# Mutating a minibinder against a DUF2147 domain-containing protein

The surface covered by this 69-residue helical minibinder was a patch of strands and loops on a DUF2147 domain-containing protein, where aliphatic and aromatic side chains lay among charged ones. All structures and binding effects described here were computed rather than measured.

Target sequence: MKKTNFILMSLVSIIIFQSNIFAQSASDLVGLWQPSEGTSYVKIEREGDKFYGKVVWLKEPKDEQGNEKTDKKNPDKSLRSRPVKGMRMLKDFVFDEKAKEWKSGNIYDPKSGSTYYSNIKYKGKNQIEVRGSLDQSGYIGRTDTWVRVEKKTK

Starting binder: DEEEEEEEEELEDEELDEEQVEEMEEMMEEIKYTLKHLSKLLTKHDRNLFLRYYYIFSRKLKRYKRRNQ

Here is the predicted structure of the unmutated complex.
Amino acid sequence: MKKTNFILMSLVSIIIFQSNIFAQSASDLVGLWQPSEGTSYVKIEREGDKFYGKVVWLKEPKDEQGNEKTDKKNPDKSLRSRPVKGMRMLKDFVFDEKAKEWKSGNIYDPKSGSTYYSNIKYKGKNQIEVRGSLDQSGYIGRTDTWVRVEKKTK
Amino acid sequence: DEEEEEEEEELEDEELDEEQVEEMEEMMEEIKYTLKHLSKLLTKHDRNLFLRYYYIFSRKLKRYKRRNQ
């Protein structure tokens, strides 16, 4: 009885489940994600062997003056007029097959203008842990749980 | 009496809000703890990195305090 629903979902998944899943595990990061604060969506895409994420939605896209929020804190003055919406803020993640994690990336925080080392762990189909840290080893940093945003069929 | 030349480079990144100040203070405490109690686990590179961050955060907080009183 419960397997009937998995049959439709698993036309691809069962085949993948019965073969070595590690390659599809790398692509599991691809999708639309919402950080825990709930004020943005980040779309993560794969480009070759690397993963990148961009802001595709902001709950509050405009500042108090009614202007589109811009990257005003960026240390590169030439980038400060770029909008926050549409910016690439996750960069250069590489899937580590042994660890089953996306490593060696970085995350840019437009609120502070700071870039952090970053690693991402899969917590399940709908959850990832995104860690940003001052150091590459991750000693001093913060971890946030992002939830997948799925297109819903009415 | 320390008028510093760093104001030429740092002028645009010093508008911190209170949440950013609190997070920066928390990270400074974590750096202090790590350097004091976990130093044997750190590479020389990480130790120097944390000292540099502590210095950077300290200067940003000093500037914030001057602007707000």

In the starting model, binder helix 2 set M27 against target L134 and R142, and I31 against target I140, while its E26 and E30 formed salt bridges with R142. Helix 3 laid L49, F50, Y53 and F57 along the target loop carrying L134, D135, Y139 and I140. Each trial modified the best design so far, called the incumbent, and all mutations were in the binder.

## Trial 1: M27I

Following M27I, predicted binding to the target was essentially unaltered. The helix 2 methionine had rested against target L134 and R142, whereas the shorter, branched isoleucine only grazed those residues and I140. The looser fit apparently cost little, and the starting design stayed.

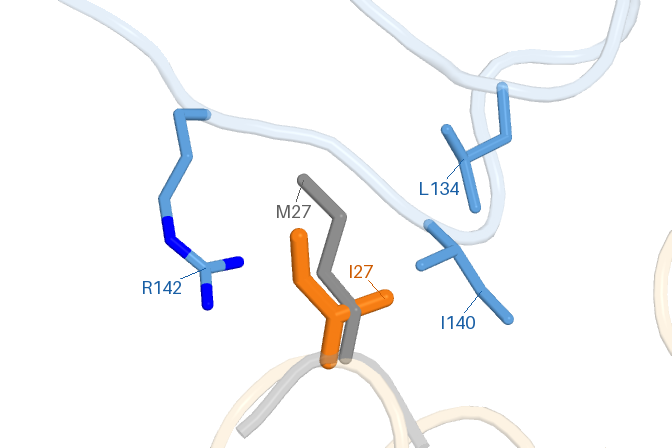
M27I beside target L134, I140 and R142, with the old side chain gray, the new one orange and target residues blue. These views use one predicted model apiece and draw its polar contacts as dashes; the text goes by what most predictions agree on, which may be fewer bonds.

## Trial 2: E30P

With E30P, predicted binding went down sharply. The glutamate had paired with target R142, and the variant could not be placed reliably on the target. Proline lacks the backbone NH needed for helical hydrogen bonding, so it probably disturbed helix 2.

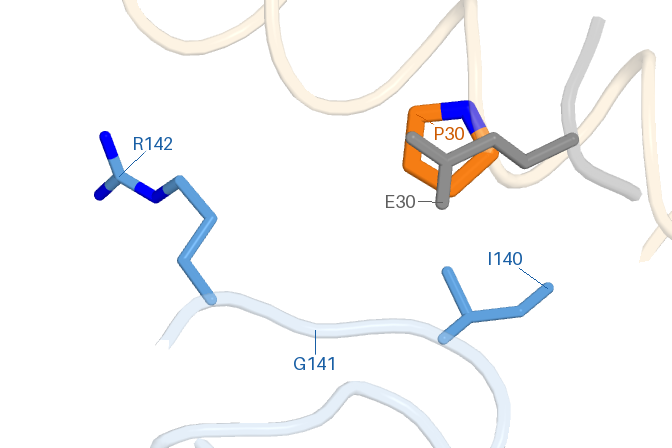
E30P with target I140, G141 and R142.

## Trial 3: E23K

Against the target, E23K made for a far worse predicted binder. In helix 2, E23 had only brushed target R142, and the lysine variant had no dependable binding geometry. Charges act beyond direct contact, so repulsion from the arginine was a plausible cause.

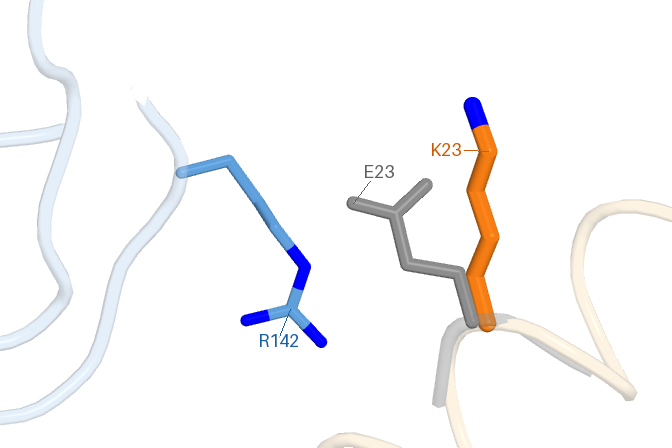
E23K near target R142, with the variant laid onto the earlier design's pose.

## Trial 4: E30K

For the E30K variant, computed affinity fell far below the incumbent's. A positive side chain replaced a salt-bridge partner of target R142, and no trustworthy complex emerged. As at binder position 23, lysine may have been repelled by that arginine.

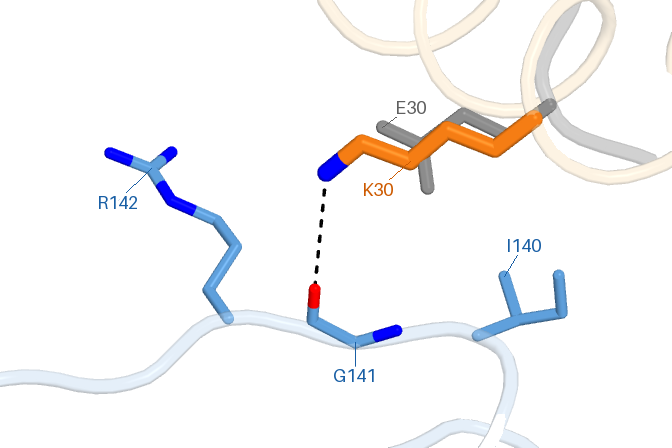
E30K with target I140, G141 and R142.

## Trial 5: I31M

Binding after I31M was predicted to be much worse than the incumbent's. The helix 2 isoleucine had sat against target I140, while the variant's placement was uncertain. Methionine is also hydrophobic, which suggested that side-chain shape mattered here.

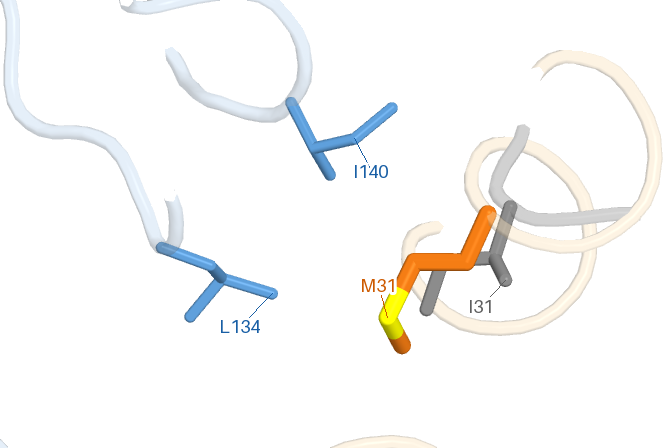
I31M with target L134 and I140.

## Trial 6: D13E

Following D13E, modelled binding was about the same. Neither residue held a lasting target contact from this helix 1 position, so lengthening the side chain while keeping its charge presumably had little to affect.

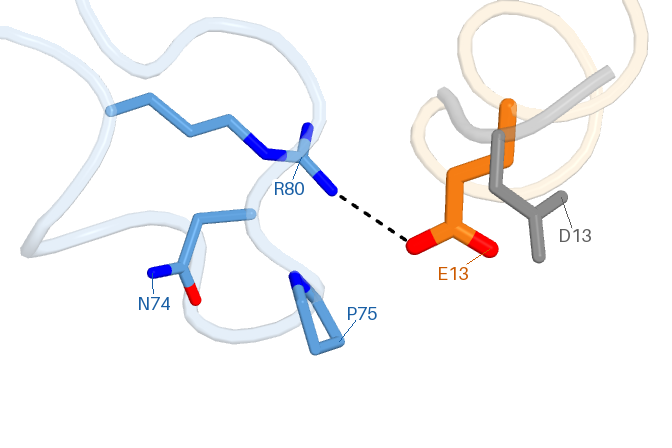
D13E with target N74, P75 and R80.

## Trial 7: Y53F

With Y53F, expected binding dropped steeply. The helix 3 tyrosine had leaned on target L134, and the variant gave no reliable bound arrangement. Phenylalanine keeps the ring and loses only the hydroxyl, so that contact did not explain the drop.

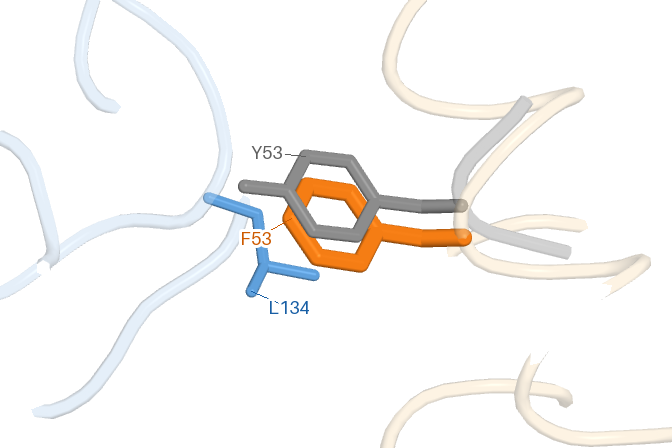
Y53F beside target L134.

## Trial 8: E30Q

E30Q made for a better predicted binder against the target. In place of the salt bridge to target R142, glutamine lay against target I140 and hydrogen-bonded to the backbone of G141. Elsewhere, binder M27 gained contact with target I140, and binder T34 with target Y139.

An amide can donate a hydrogen bond to a backbone carbonyl, which a charged carboxylate cannot, and this may explain the gain. It also suggested that proline and lysine had suffered from more than the missing salt bridge. E30Q was carried forward.

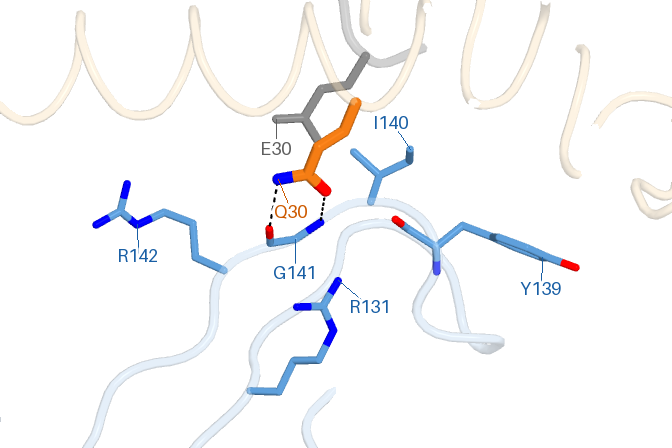
E30Q with target R131, Y139, I140, G141 and R142.

## Trial 9: E12D

For the E12D variant, predicted affinity stayed level with the new incumbent's. E12 in helix 1 had formed a salt bridge with target R80 in the starting model, but by now only skimmed target K73. Aspartate kept no regular contact, so little seemed to be lost.

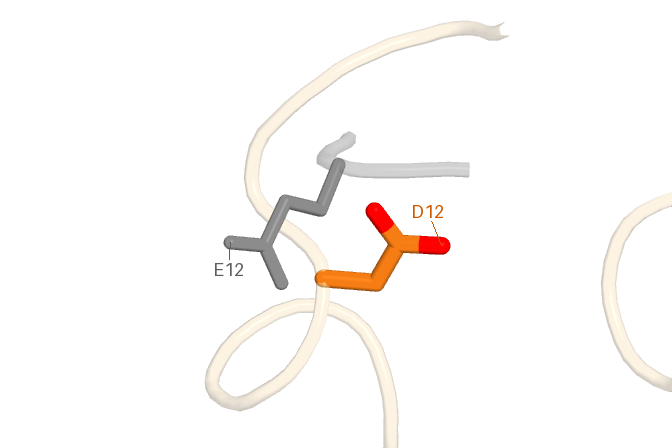
E12D, with the old binder laid onto the new pose and no target residue close enough to draw.

## Trial 10: D1N

Modelled binding after D1N was on par with the incumbent's. The mutation removed a negative charge at the binder's N-terminus, where neither side chain consistently reached the target.

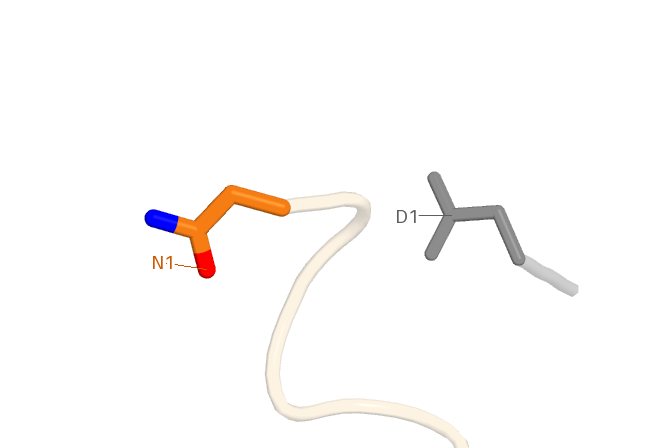
D1N, with the old binder superimposed on the new pose and no target residue within drawing range.

## Trial 11: E3Q

Following E3Q, computed binding was effectively unchanged. This was the same substitution as at binder position 30, but here in helix 1 neither acid nor amide had a stable partner on the target.

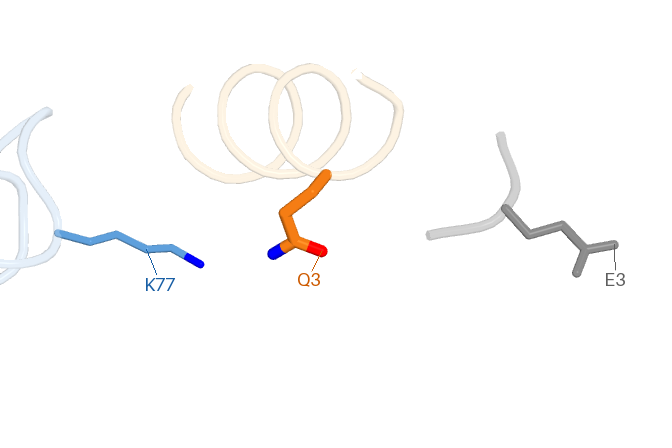
E3Q and target K77, with the old binder laid onto the new pose.

## Trial 12: I31V

With I31V, predicted binding went down. Valine still touched target I140, and contacts appeared elsewhere: binder E23 and D46 hydrogen-bonded to target Y116 and S137, respectively, and binder M27 met target G141.

Those additions did not account for a loss. Valine, one carbon smaller, may have filled the space beside I140 less well. Together with the methionine result, this pointed to a preference for isoleucine's particular size and branching.

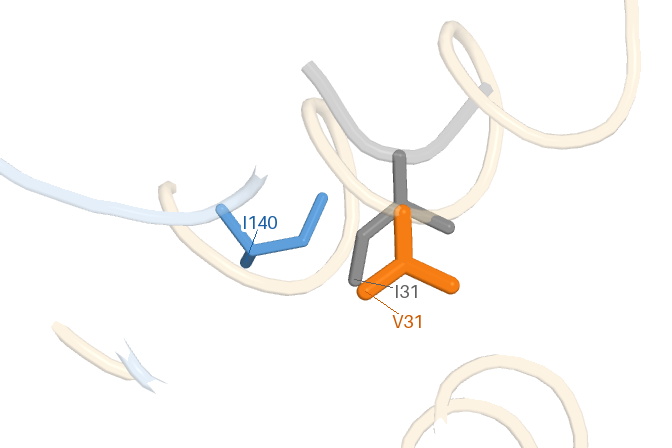
I31V beside target I140.

## Trial 13: M27Y

Against the target, M27Y made for a better binder in the predictions. The incumbent's methionine had contacted target L134 and I140. Tyrosine kept both and extended to target Y116, G141 and R142.

A broad, rigid ring can lie across hydrophobic side chains, the exposed backbone of a glycine and the flank of an arginine, so it probably covered this patch more completely. M27Y joined E30Q in the incumbent.

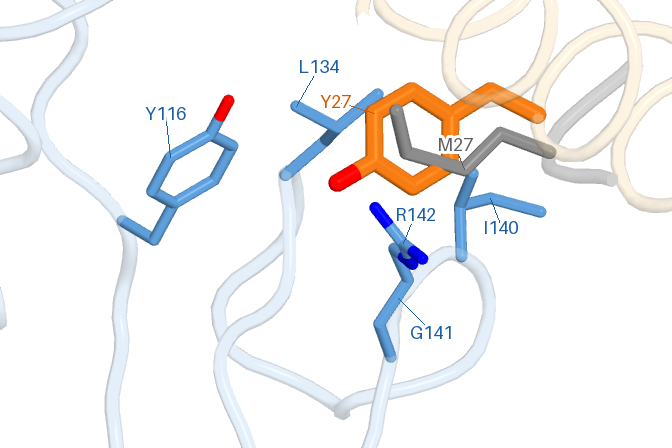
M27Y with target Y116, L134, I140, G141 and R142.

## Trial 14: L49V

For the L49V variant, expected affinity fell a long way. Leucine had reached from helix 3 to target D135, but valine made no persistent contact. Binder D46 also ceased to sit near the like-charged D135, yet any relief from repulsion was evidently insufficient. Valine's shorter reach and lower helix propensity could both have contributed.

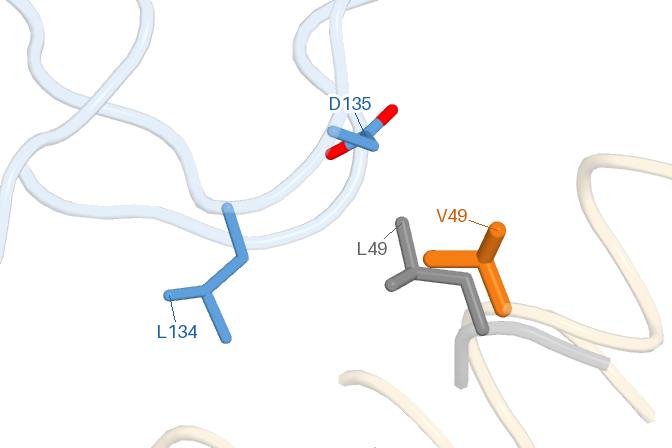
L49V with target L134 and D135.

## Trial 15: E3Q

Binding after E3Q, now made alongside Y27 and Q30, was predicted to match the incumbent's. Once again neither residue engaged the target steadily, and the mutation was not kept.

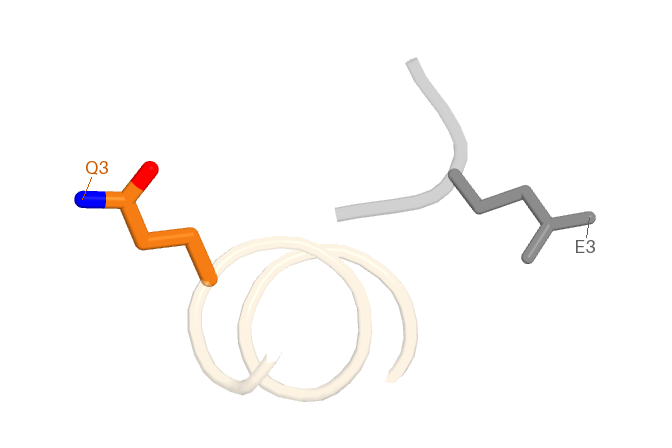
E3Q, with the old binder overlaid on the new pose and no target residue near enough to show.

## Trial 16: Y53F

Following Y53F on this incumbent, predicted binding was about unaltered. Both rings rested on target L134, suggesting that the hydroxyl was dispensable here, despite the large loss in trial 7. Perhaps binder Y27 and Q30 anchored the complex well enough to tolerate the change, though neither was isolated as the cause. Tyrosine stayed.

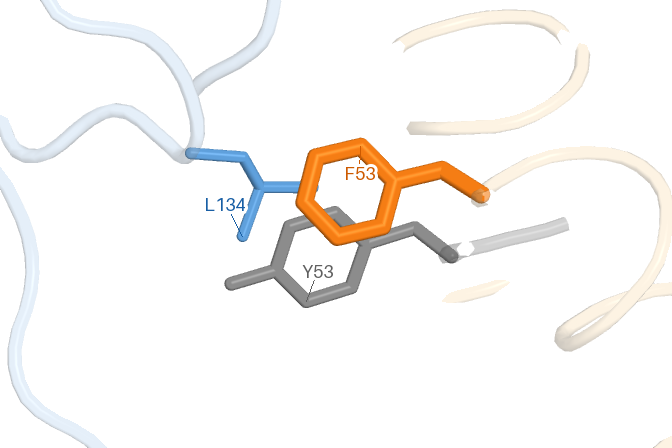
Y53F next to target L134.

## Trial 17: Y27W

With Y27W, modelled binding went down. Tryptophan retained contact with target Y116, L134 and I140 but lost G141 and R142. The bulkier indole may have been unable to lie against the strand as tyrosine had.

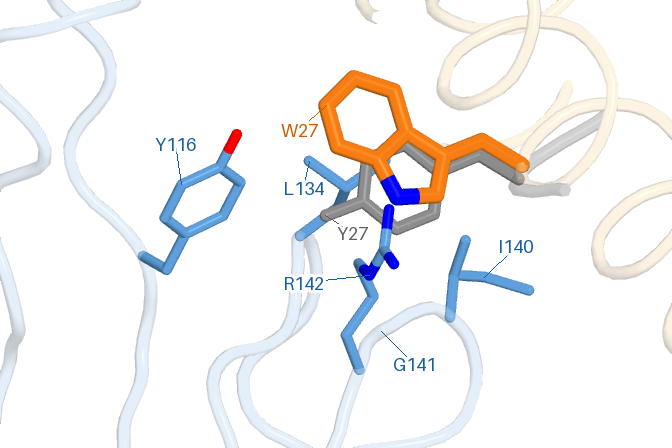
Y27W with target Y116, L134, I140, G141 and R142.

## Trial 18: F50I

F50I made for a worse predicted binder. The helix 3 phenylalanine had spanned target D135, Y139 and I140, and isoleucine no longer reached Y139. Binder L49 also lost its hold on target D135.

In exchange, binder H45 hydrogen-bonded to target Y117 and touched Q136, while binder D46 pressed against target D135. This apparent rearrangement did not seem to compensate for losing the ring, and F50 was retained.

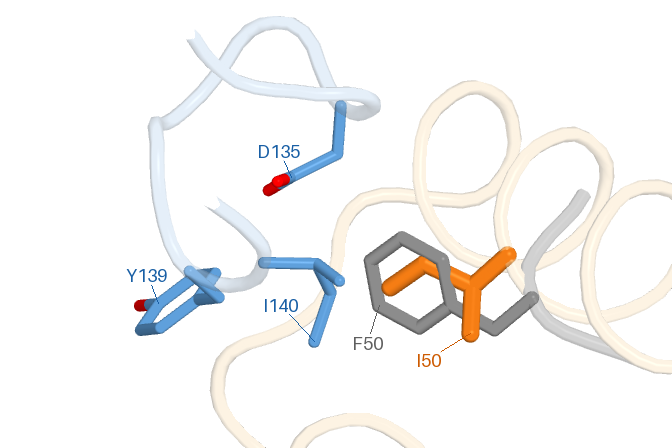
F50I with target D135, Y139 and I140.

## The final design

The best design carried E30Q and M27Y, each adopted in its own trial. It was predicted to bind far better than the starting design, and its interface was modelled with confidence.

Final binder: DEEEEEEEEELEDEELDEEQVEEMEEYMEQIKYTLKHLSKLLTKHDRNLFLRYYYIFSRKLKRYKRRNQ

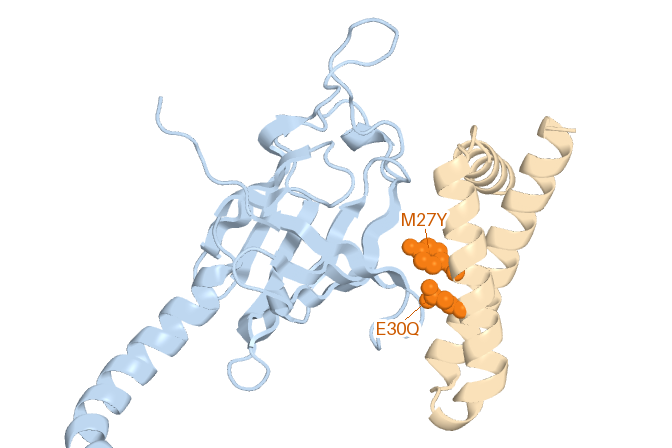
The final complex, with the target pale blue, the binder pale orange and the M27Y and E30Q side chains as orange spheres.

## What this target wants from a binder

The predictions favored close coverage of target L134, Y139 and I140 and the adjoining strand at G141 and R142. On binder helix 2, that meant tyrosine at 27 to span the patch, glutamine at 30 to bond with the target backbone, and isoleucine at 31 against I140. Binder E23 and E26 supplied salt bridges to target R142 in the final model.

On helix 3, the predictions favored leucine at 49, phenylalanine at 50 and an aromatic ring at 53, with tyrosine the safer choice across backgrounds. Binder T34, L38 and L42 also met target Y139, binder F57 met L134, and binder E19 and Q20 engaged target K111, although none of these was varied.

The computed results argued against lysine near target R142, proline at binder position 30, methionine or valine at 31, tryptophan at 27, and smaller branched residues at 49 and 50. Conservative mutations at binder positions 1, 3, 12 and 13 made little predicted difference.